Scientist: The target is a DUF3168 domain-containing protein from Sphingomonadales: MKADHDMRAAVLALLRDDAVLGARINRVHDGMPAKATPPMLVVGECGGTDWGCKDRPGREVRITLTVEDDIETVTRIGGILALADEVVQRLSGTVAGWSIASLRLVRSRLLRTNAGRWNGLMDYRIRVLAAE

The starting minibinder is: SSEEDKEDKKALIEMAKEAAEQYKKAAEELAKGNGKNSKEKIELMIALSFMYAMEKRHLEKVLKEM

Structure prediction before any mutation:
């Protein structure tokens, strides 16, 4: 839906435009790439459901971010995850005609992959209403 | 709203509980080890502290909005 796409695009732009995060990662990818050079961040698929009240319809948008890191030490991915979250948290107010009612980190995980690499995951829930 | 506050609180508690279990498991494995993989366990605990800092930031945001 339009709100879902607008929120995903806004998150992607914030992550791509942040210089501090950009210095820590090779690239912010729009969806899972065929090839990537870690450390890198992927803005995953989004989805949404209708949310709001009778007077103001809106959407609850879910967006997943993943970070992959290919060094054996895990401390670097931890810092990258924290920076990415700081950037996403700047999404506030009115964006693309949507008033952001809430933005919450609802799940985070840090996993070791088969190859001994690290993969971090962050799930966000963004609830928006059409701007007045 | 009161329902949104309850949902946000539940989500924060669930994240904190999951992170605490991972931290506890890593610490227990470190305590049982004979030095094998000790560096990896310590590094994992350091990375989990960044995740705790993210969760703390979210809790502070919720508190400020109250």
């Amino acid at each position: 839906m339009k709100a879902d796409h607008d929120m995903r695009a806004a998150v992607l732009a914030l992550l791509r435009d942040d210089a501090v995060l950009g210095a820590r990662i090779n690239r912010v990818h729009d969806g899972m790439p065929a090839k990537a050079t870690p450390p890198m961040l992927v803005v995953g698929e989004c989805g949404g459901t209708d949310w709001g009240c009778k007077d103001r319809p809106g959407r609850e948008v879910r967006i997943t971010l993943t970070v992959e890191d290919d060094i054996e030490t895990v401390t670097r991915i931890g810092g990258i995850l924290a920076l990415a979250d700081e950037v996403v948290q700047r999404l506030s107010g009115t964006v693309a005609g949507w008033s952001i009612a809430s933005l919450r980190l609802v799940r985070s995980r840090l996993l070791r992959t088969n190859a001994g690499r690290w993969n971090g995951l962050m799930d966000y829930r963004i609830r928006v209403l059409a701007a007045e | 709203s009161s329902e949104e506050d309850k949902e946000d609180k539940k989500a924060l508690i669930e994240m904190a509980k999951e992170a605490a279990e991972q931290y506890k498991k890593a610490a227990e494995e470190l305590a049982k080890g004979n030095g094998k993989n000790s560096k990896e366990k310590i590094e994992l605990m350091i990375a989990l502290s960044f995740m705790y800092a993210m969760e703390k930031r979210h809790l502070e945001k919720v508190l400020k909005e109250m």

Where is the site?

Colleague: It spans a helical stretch of the target, from V74 to Q89, and neighbouring strands that carry L105, L110 and arginines such as R104 and R125. The two-helix starting binder has no reliable placement there. All structures and effects on binding here are computed judgments of a modelled interface, not measurements.

Scientist: What does E40Y+M54Y do, in the binder's second helix?

Colleague: Predicted binding is weaker. Tyrosines replace an acid and a flexible methionine, but neither design settles into a pose, so contacts offer no explanation. The start remains the running best.

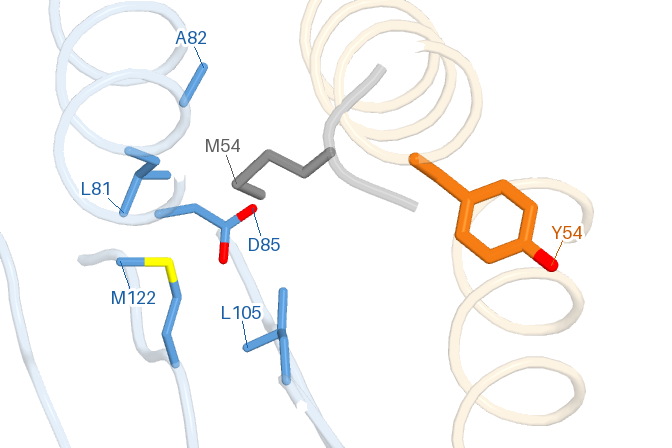
M54Y near target L81, A82 and D85, with old side chains gray, new ones orange and target residues blue. Only one of the repeated predictions is pictured each time, with dashes for its possible hydrogen bonds; the text goes by what most predictions agree on, which may be fewer bonds.

Scientist: And M15A, in the first helix?

Colleague: Predicted binding is about the same. Trimming the methionine leaves the placement just as uncertain, so it says little about this position. M15 stays.

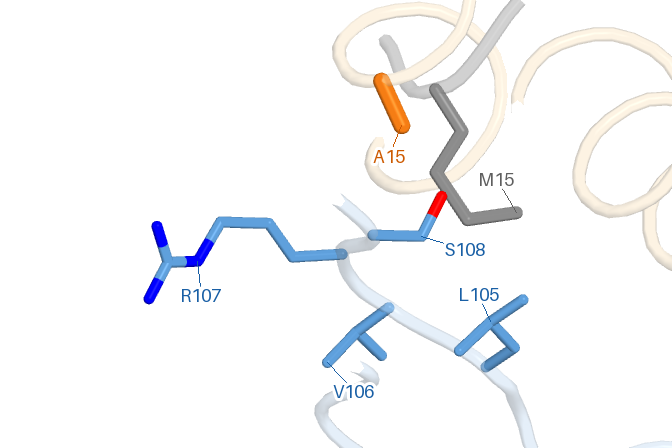
M15A beside target L105, V106, R107 and S108.

Scientist: What about F50M, in the second helix?

Colleague: It is predicted to strengthen binding. A credible pose appears, with M50 resting on the target's G78. Glycine leaves a helix surface exposed, and a flexible methionine may fit that surface better than a rigid ring. This becomes the running best.

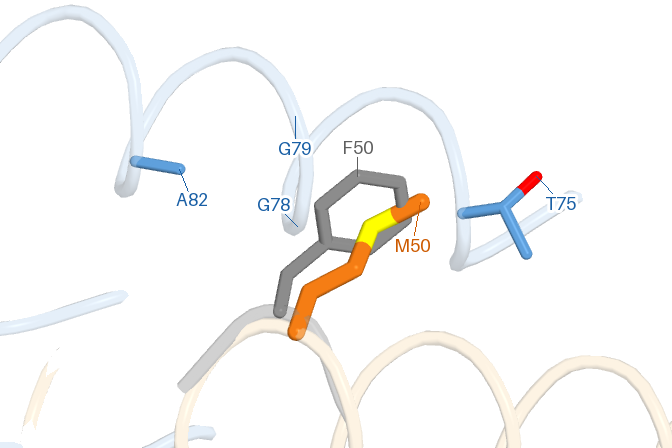
F50M with target T75, G78, G79 and A82.

Scientist: With M50 in place, how does the neighbouring M51W fare?

Colleague: Predicted binding is much weaker. M51 lies against the target strand at S108, R109 and L110, whereas the tryptophan variant has no dependable pose. The bulky indole may not fit, so methionine stays.

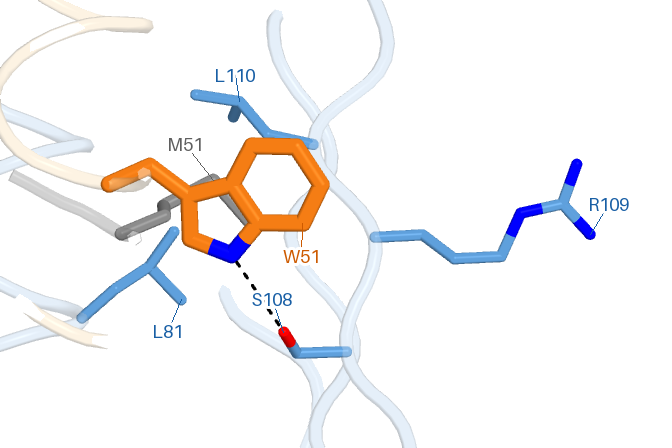
M51W with target L81, S108, R109 and L110.

Scientist: What comes of D8R+E40K+E65S?

Colleague: It is predicted to weaken binding greatly. In the running best, D8 on the first helix forms salt bridges with target R104 and R125, while E40 and E65 on the second pair with target R112 and R104. The variant loses its pose, plausibly because removing acids and adding positive charge suits this arginine-rich surface poorly.

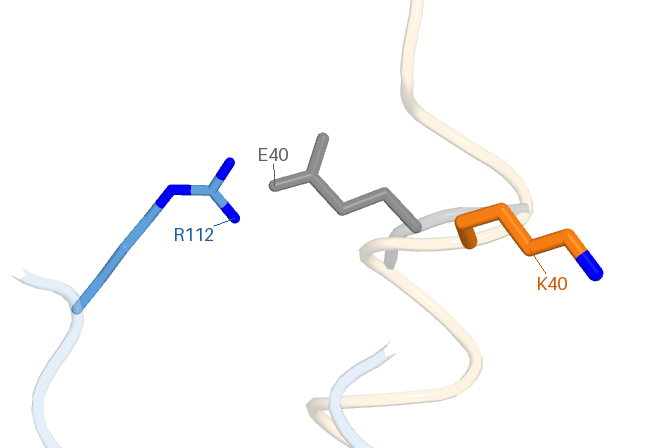
E40K near target R112, with the variant overlaid on the earlier pose.

Scientist: And E40L+E43R+R57Q, all in the second helix?

Colleague: Predicted binding is far weaker. The binder's E40 pairs with target R112, E43 touches target T75, and R57 pairs with target D85. With all of them replaced the placement becomes uncertain, and no single mutation can be blamed.

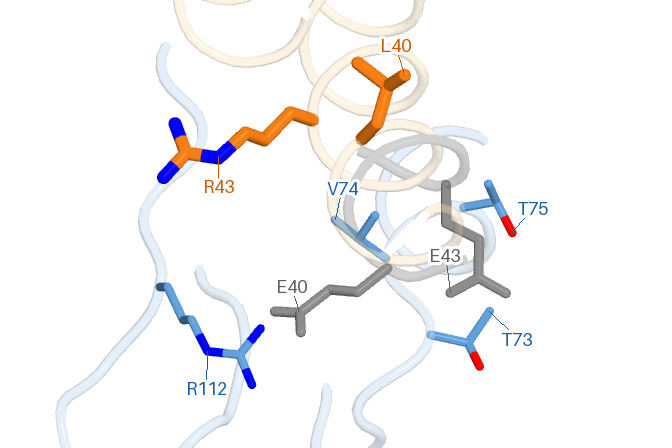
E43R and E40L, overlaid on the earlier pose, with target T73, V74, T75 and R112.

Scientist: What happens with L12P, in the first helix?

Colleague: The prediction is weaker binding. L12 only grazes the target's L105, yet the proline variant has no clear pose. Proline lacks the backbone hydrogen that helices rely on, so the cost is probably to the binder's shape.

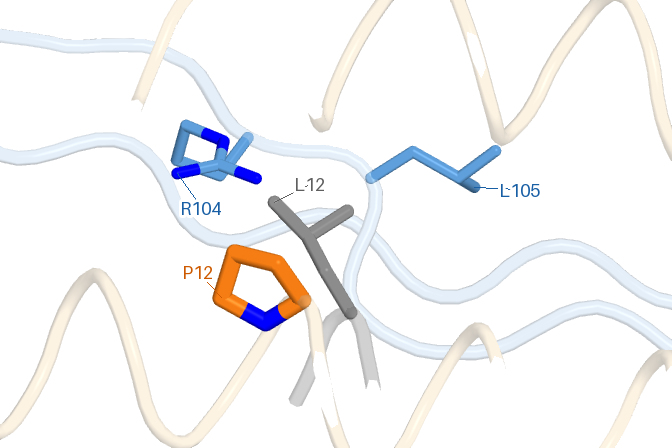
L12P beside target R104 and L105.

Scientist: How about E55R, in the second helix?

Colleague: This is predicted to weaken binding. E55 hydrogen-bonds to target S108, and with arginine the pose is in doubt. An acid accepts hydrogen bonds, while arginine's side chain donates them and would add positive charge near the target's arginines. E55 stays.

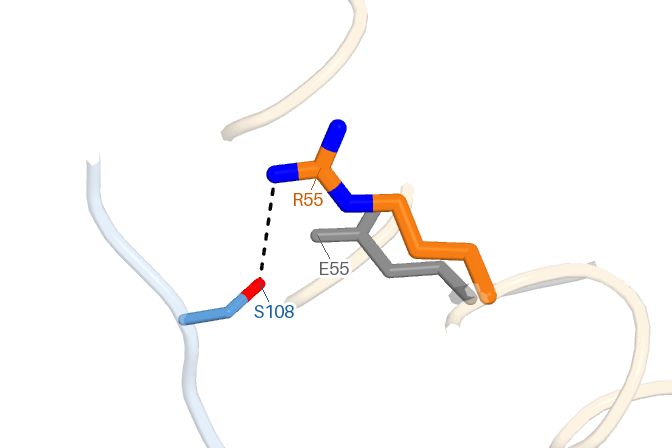
E55R with target S108.

Scientist: What does I46F+M54I do along that helix?

Colleague: Predicted binding is much stronger, making this the running best. I46 sits against target T75, while F46 just brushes V74. Position 54 trades target L105 for L81 and A82, keeping D85 and M122, so the compact isoleucine may sit better against the target helix.

Elsewhere, binder E4 and D5 gain salt bridges to target R125 and R104, and binder E43 reaches T73. Binder E7, E18 and E40 lose their bridges to R127, R109 and R112. With so much shifting, neither mutation gets sole credit.

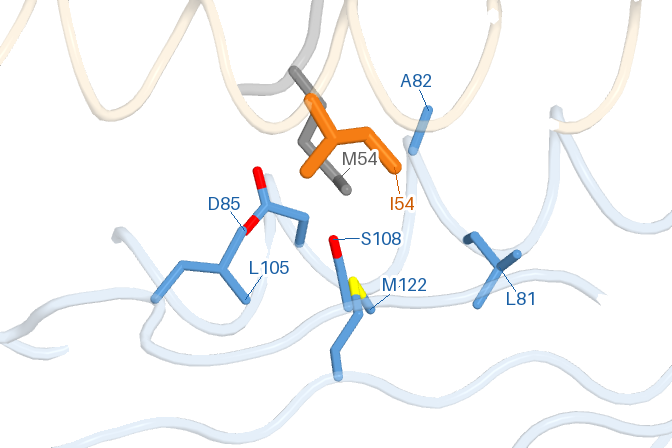
M54I among target L81, A82, D85, L105 and M122.

Scientist: From that design, what about M51L+H58N?

Colleague: Predicted binding is far weaker, and the pose is lost. M51 covers target S108 to L110, and H58, farther along the second helix, hydrogen-bonds to target D85 and Q89 and touches L105. Leucine adds a branch and asparagine removes a ring; either could matter.

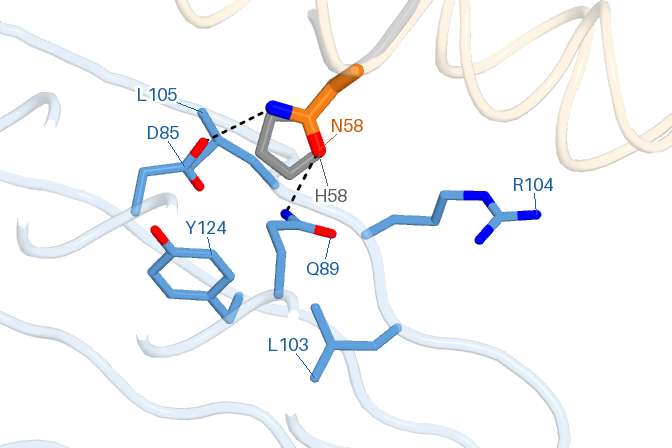
H58N with target D85, Q89 and L105.

Scientist: And F46I+R57A+H58N?

Colleague: It is predicted to strengthen binding greatly and becomes the running best. The restored I46 packs against target V74, which phenylalanine only brushes. N58 keeps histidine's hydrogen bonds to target D85 and Q89 and its contact with L105. A57 makes no lasting contact, giving up arginine's salt bridges to target D85 and E86 and its hydrogen bond to A82's backbone.

Binder E4, M50 and I54 also lose target R125, V74 and M122, respectively, so the contacts don't readily explain the gain. Since N58 is tolerated here, M51L looks the likelier problem in the previous variant.

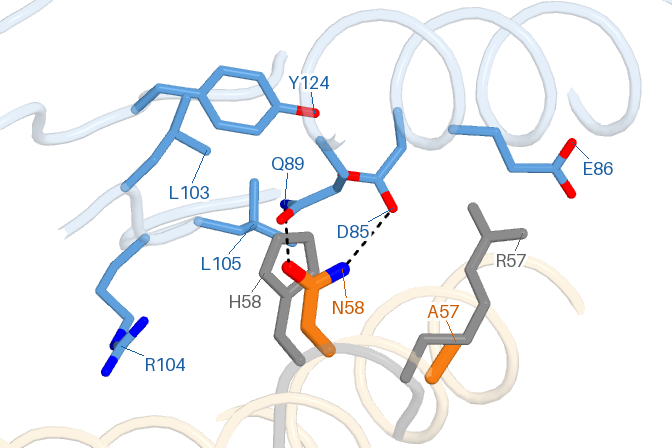
H58N and R57A with target D85, E86, Q89 and L105.

Scientist: Building on that, how does E43M+M51E+K61N fare?

Colleague: Much weaker binding is predicted, with no settled pose. In the running best, E43 lies against target T73 and W118 and hydrogen-bonds to V74's backbone, while K61 hydrogen-bonds to target Q89. Replacing M51 with glutamate also puts a charge beside the target's nonpolar L110. Any of these changes could contribute.

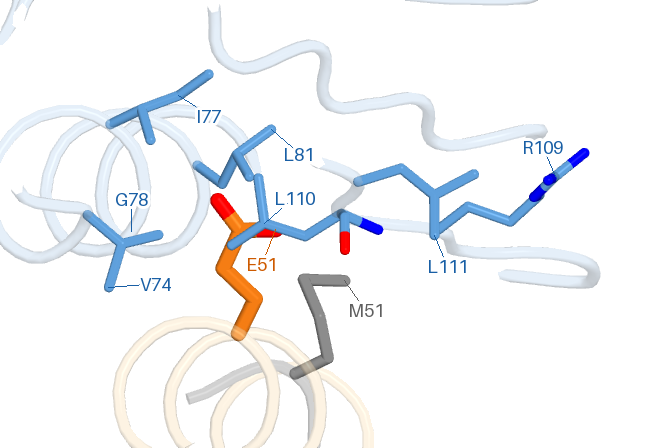
M51E, overlaid on the earlier pose, near target V74, L81 and L110.

Scientist: What about D8M+A11I+V62E?

Colleague: Predicted binding is far weaker, and the placement turns unreliable. Methionine cannot reproduce D8's salt bridges to target R104 and R125. V62, which leans on R104 from the second helix, becomes charged, and A11, with no persistent contact, grows bulkier. Losing the aspartate is a plausible cause, though it isn't isolated.

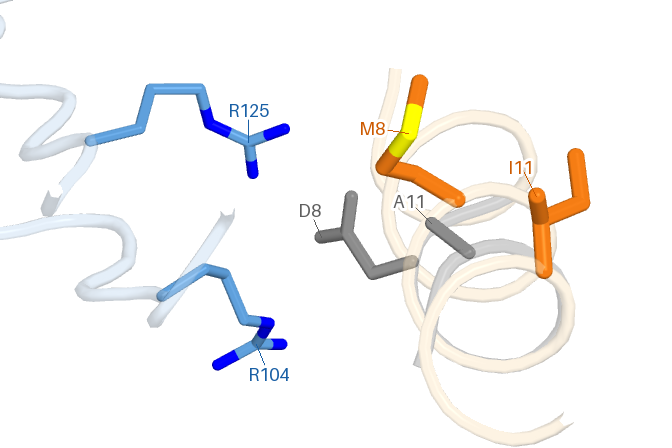
D8M and A11I, overlaid on the earlier pose, with target R104 and R125.

Scientist: And K61D+V62I+E65M, at the end of the second helix?

Colleague: These are predicted to weaken binding greatly. K61 holds target Q89, while V62 touches target R104 and E65 pairs with its charge. The variant has no trustworthy pose, perhaps because aspartate is too short for Q89 and methionine cannot form a salt bridge.

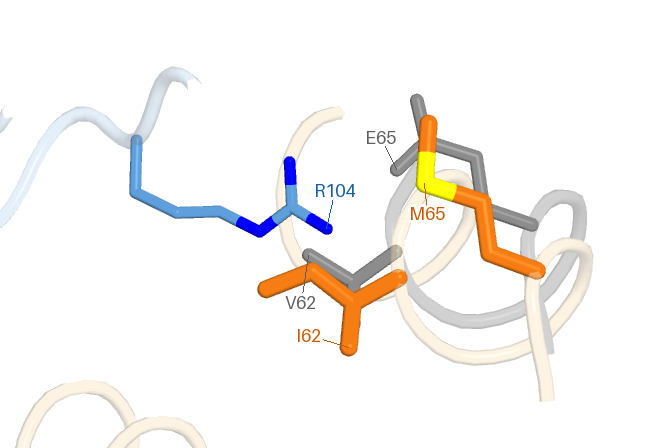
V62I and E65M beside target R104.

Scientist: What comes of E4D+K61Q?

Colleague: Predicted binding is much weaker, although a pose survives. Near the start of the first helix, D4 keeps E4's salt bridge to target R127. Q61, however, loses lysine's hydrogen bond and packing with target Q89. That points toward position 61, without clearing the shorter acid.

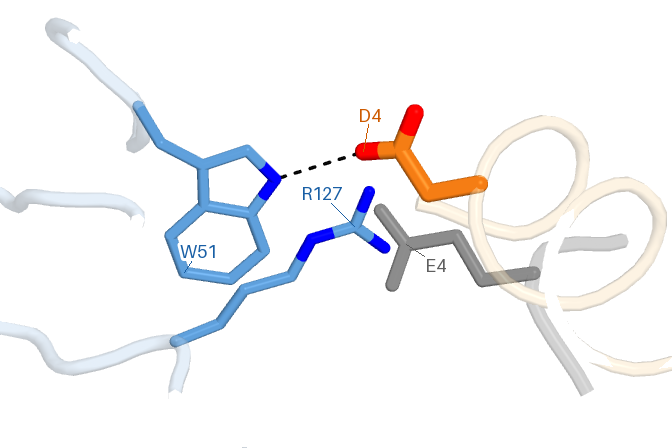
E4D with target W51 and R127.

Scientist: How about D8N+E43R+M51F?

Colleague: The prediction is far weaker binding, with no reliable pose. Asparagine removes the charge that D8 offers target R104 and R125, arginine reverses the charge at E43 beside target T73 and V74, and phenylalanine brings a ring where M51 meets the target strand. Their effects can't be separated.

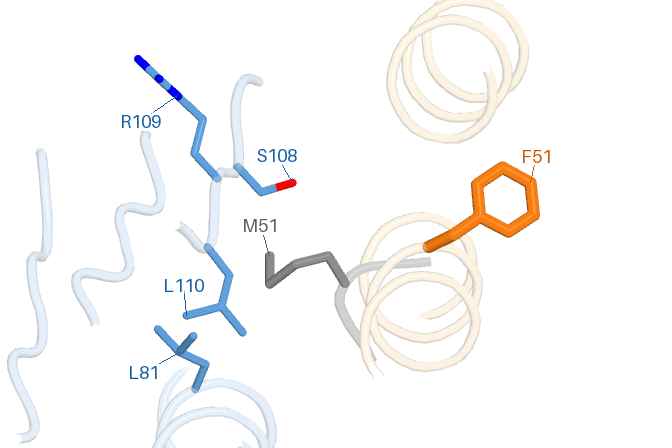
M51F, overlaid on the earlier pose, with target L81, S108, R109 and L110.

Scientist: And E43T+I46L+I54A?

Colleague: Predicted binding drops sharply, and the pose goes too. The binder's E43 and I46 meet the target around V74, and I54 covers target L81, A82 and D85. Shortening two side chains and reshaping the other probably loosens the fit along the target helix.

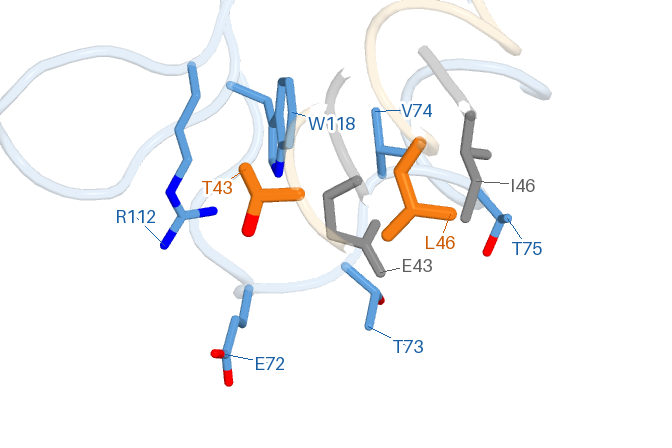
E43T and I46L, overlaid on the earlier pose, with target T73, V74, T75 and W118.

Scientist: What does M51V do alone?

Colleague: It is predicted to weaken binding greatly. Methionine's contacts with target S108, R109 and L110 give way to an uncertain placement. Since smaller valine and larger tryptophan both fare badly alone, this spot seems to need a long, flexible, unbranched side chain, beyond simple hydrophobicity.

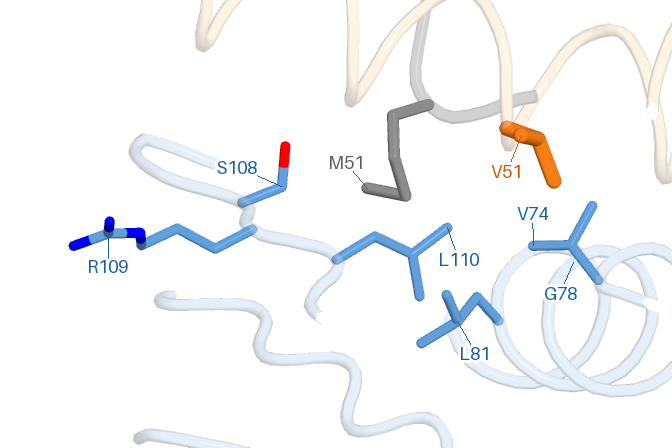
M51V with target L81, S108, R109 and L110.

Scientist: And E4Y?

Colleague: Predicted binding is much weaker. Y4 packs against the target's W51 in place of E4's salt bridge to target R127. Binder E7 picks up R127, but binder D5 loses its bridge to R104. The aromatic contact apparently doesn't compensate for the rearranged charge pairs, so E4 stays.

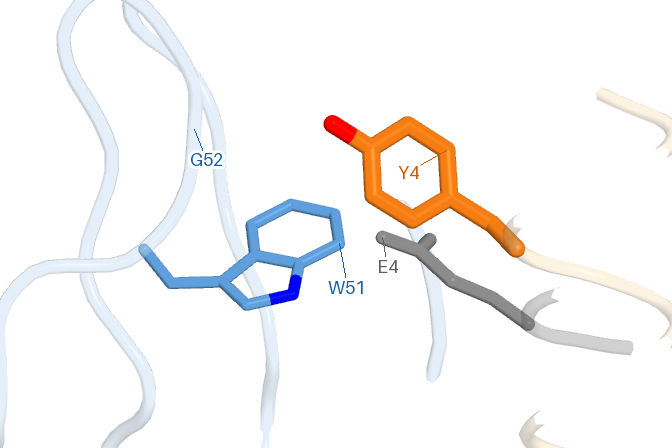
E4Y with target W51 and G52, with the old binder overlaid on the new pose.

Scientist: Which design is best overall?

Colleague: The one carrying F50M+M54I+R57A+H58N, with a confidently modelled interface and much stronger predicted binding than the start: SSEEDKEDKKALIEMAKEAAEQYKKAAEELAKGNGKNSKEKIELMIALSMMYAIEKANLEKVLKEM

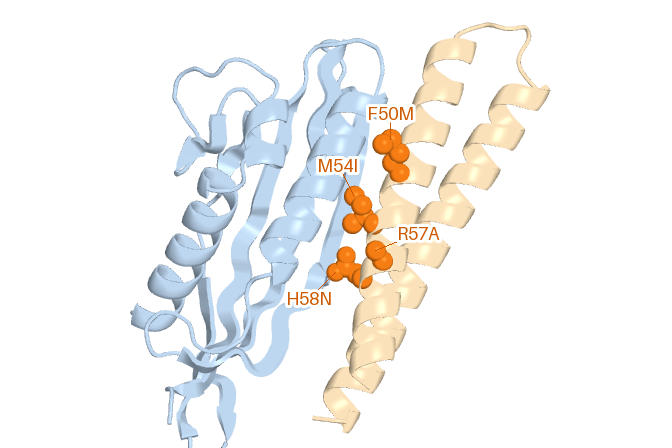
The final complex, with the target pale blue, the binder pale orange and side chains that differ from the start as orange spheres.

Scientist: So what does this target want from a binder?

Colleague: The predictions favor a nonpolar stripe on the binder's second helix: I46 and A47 at target V74, M50 over G78, M51 against S108 to L110, and I54 at L81 and A82. On the first helix, M15 lies along target L105 to R107.

Around that core, they favor acids at binder positions 4, 5, 8 and 65, facing target R104, R125 and R127, with V62 resting on R104. Hydrogen bonds complete the interface: binder E43 to V74's backbone, E55 to S108, N58 to D85 and Q89, and K61 to Q89. Position 57 can do without its salt bridges.

They disfavor replacing M51, a ring at 50, tyrosine at 4, arginine at 55 and proline within the first helix. Changing D8, E43, K61 or E65 also looks risky, although that evidence comes only from combined mutations.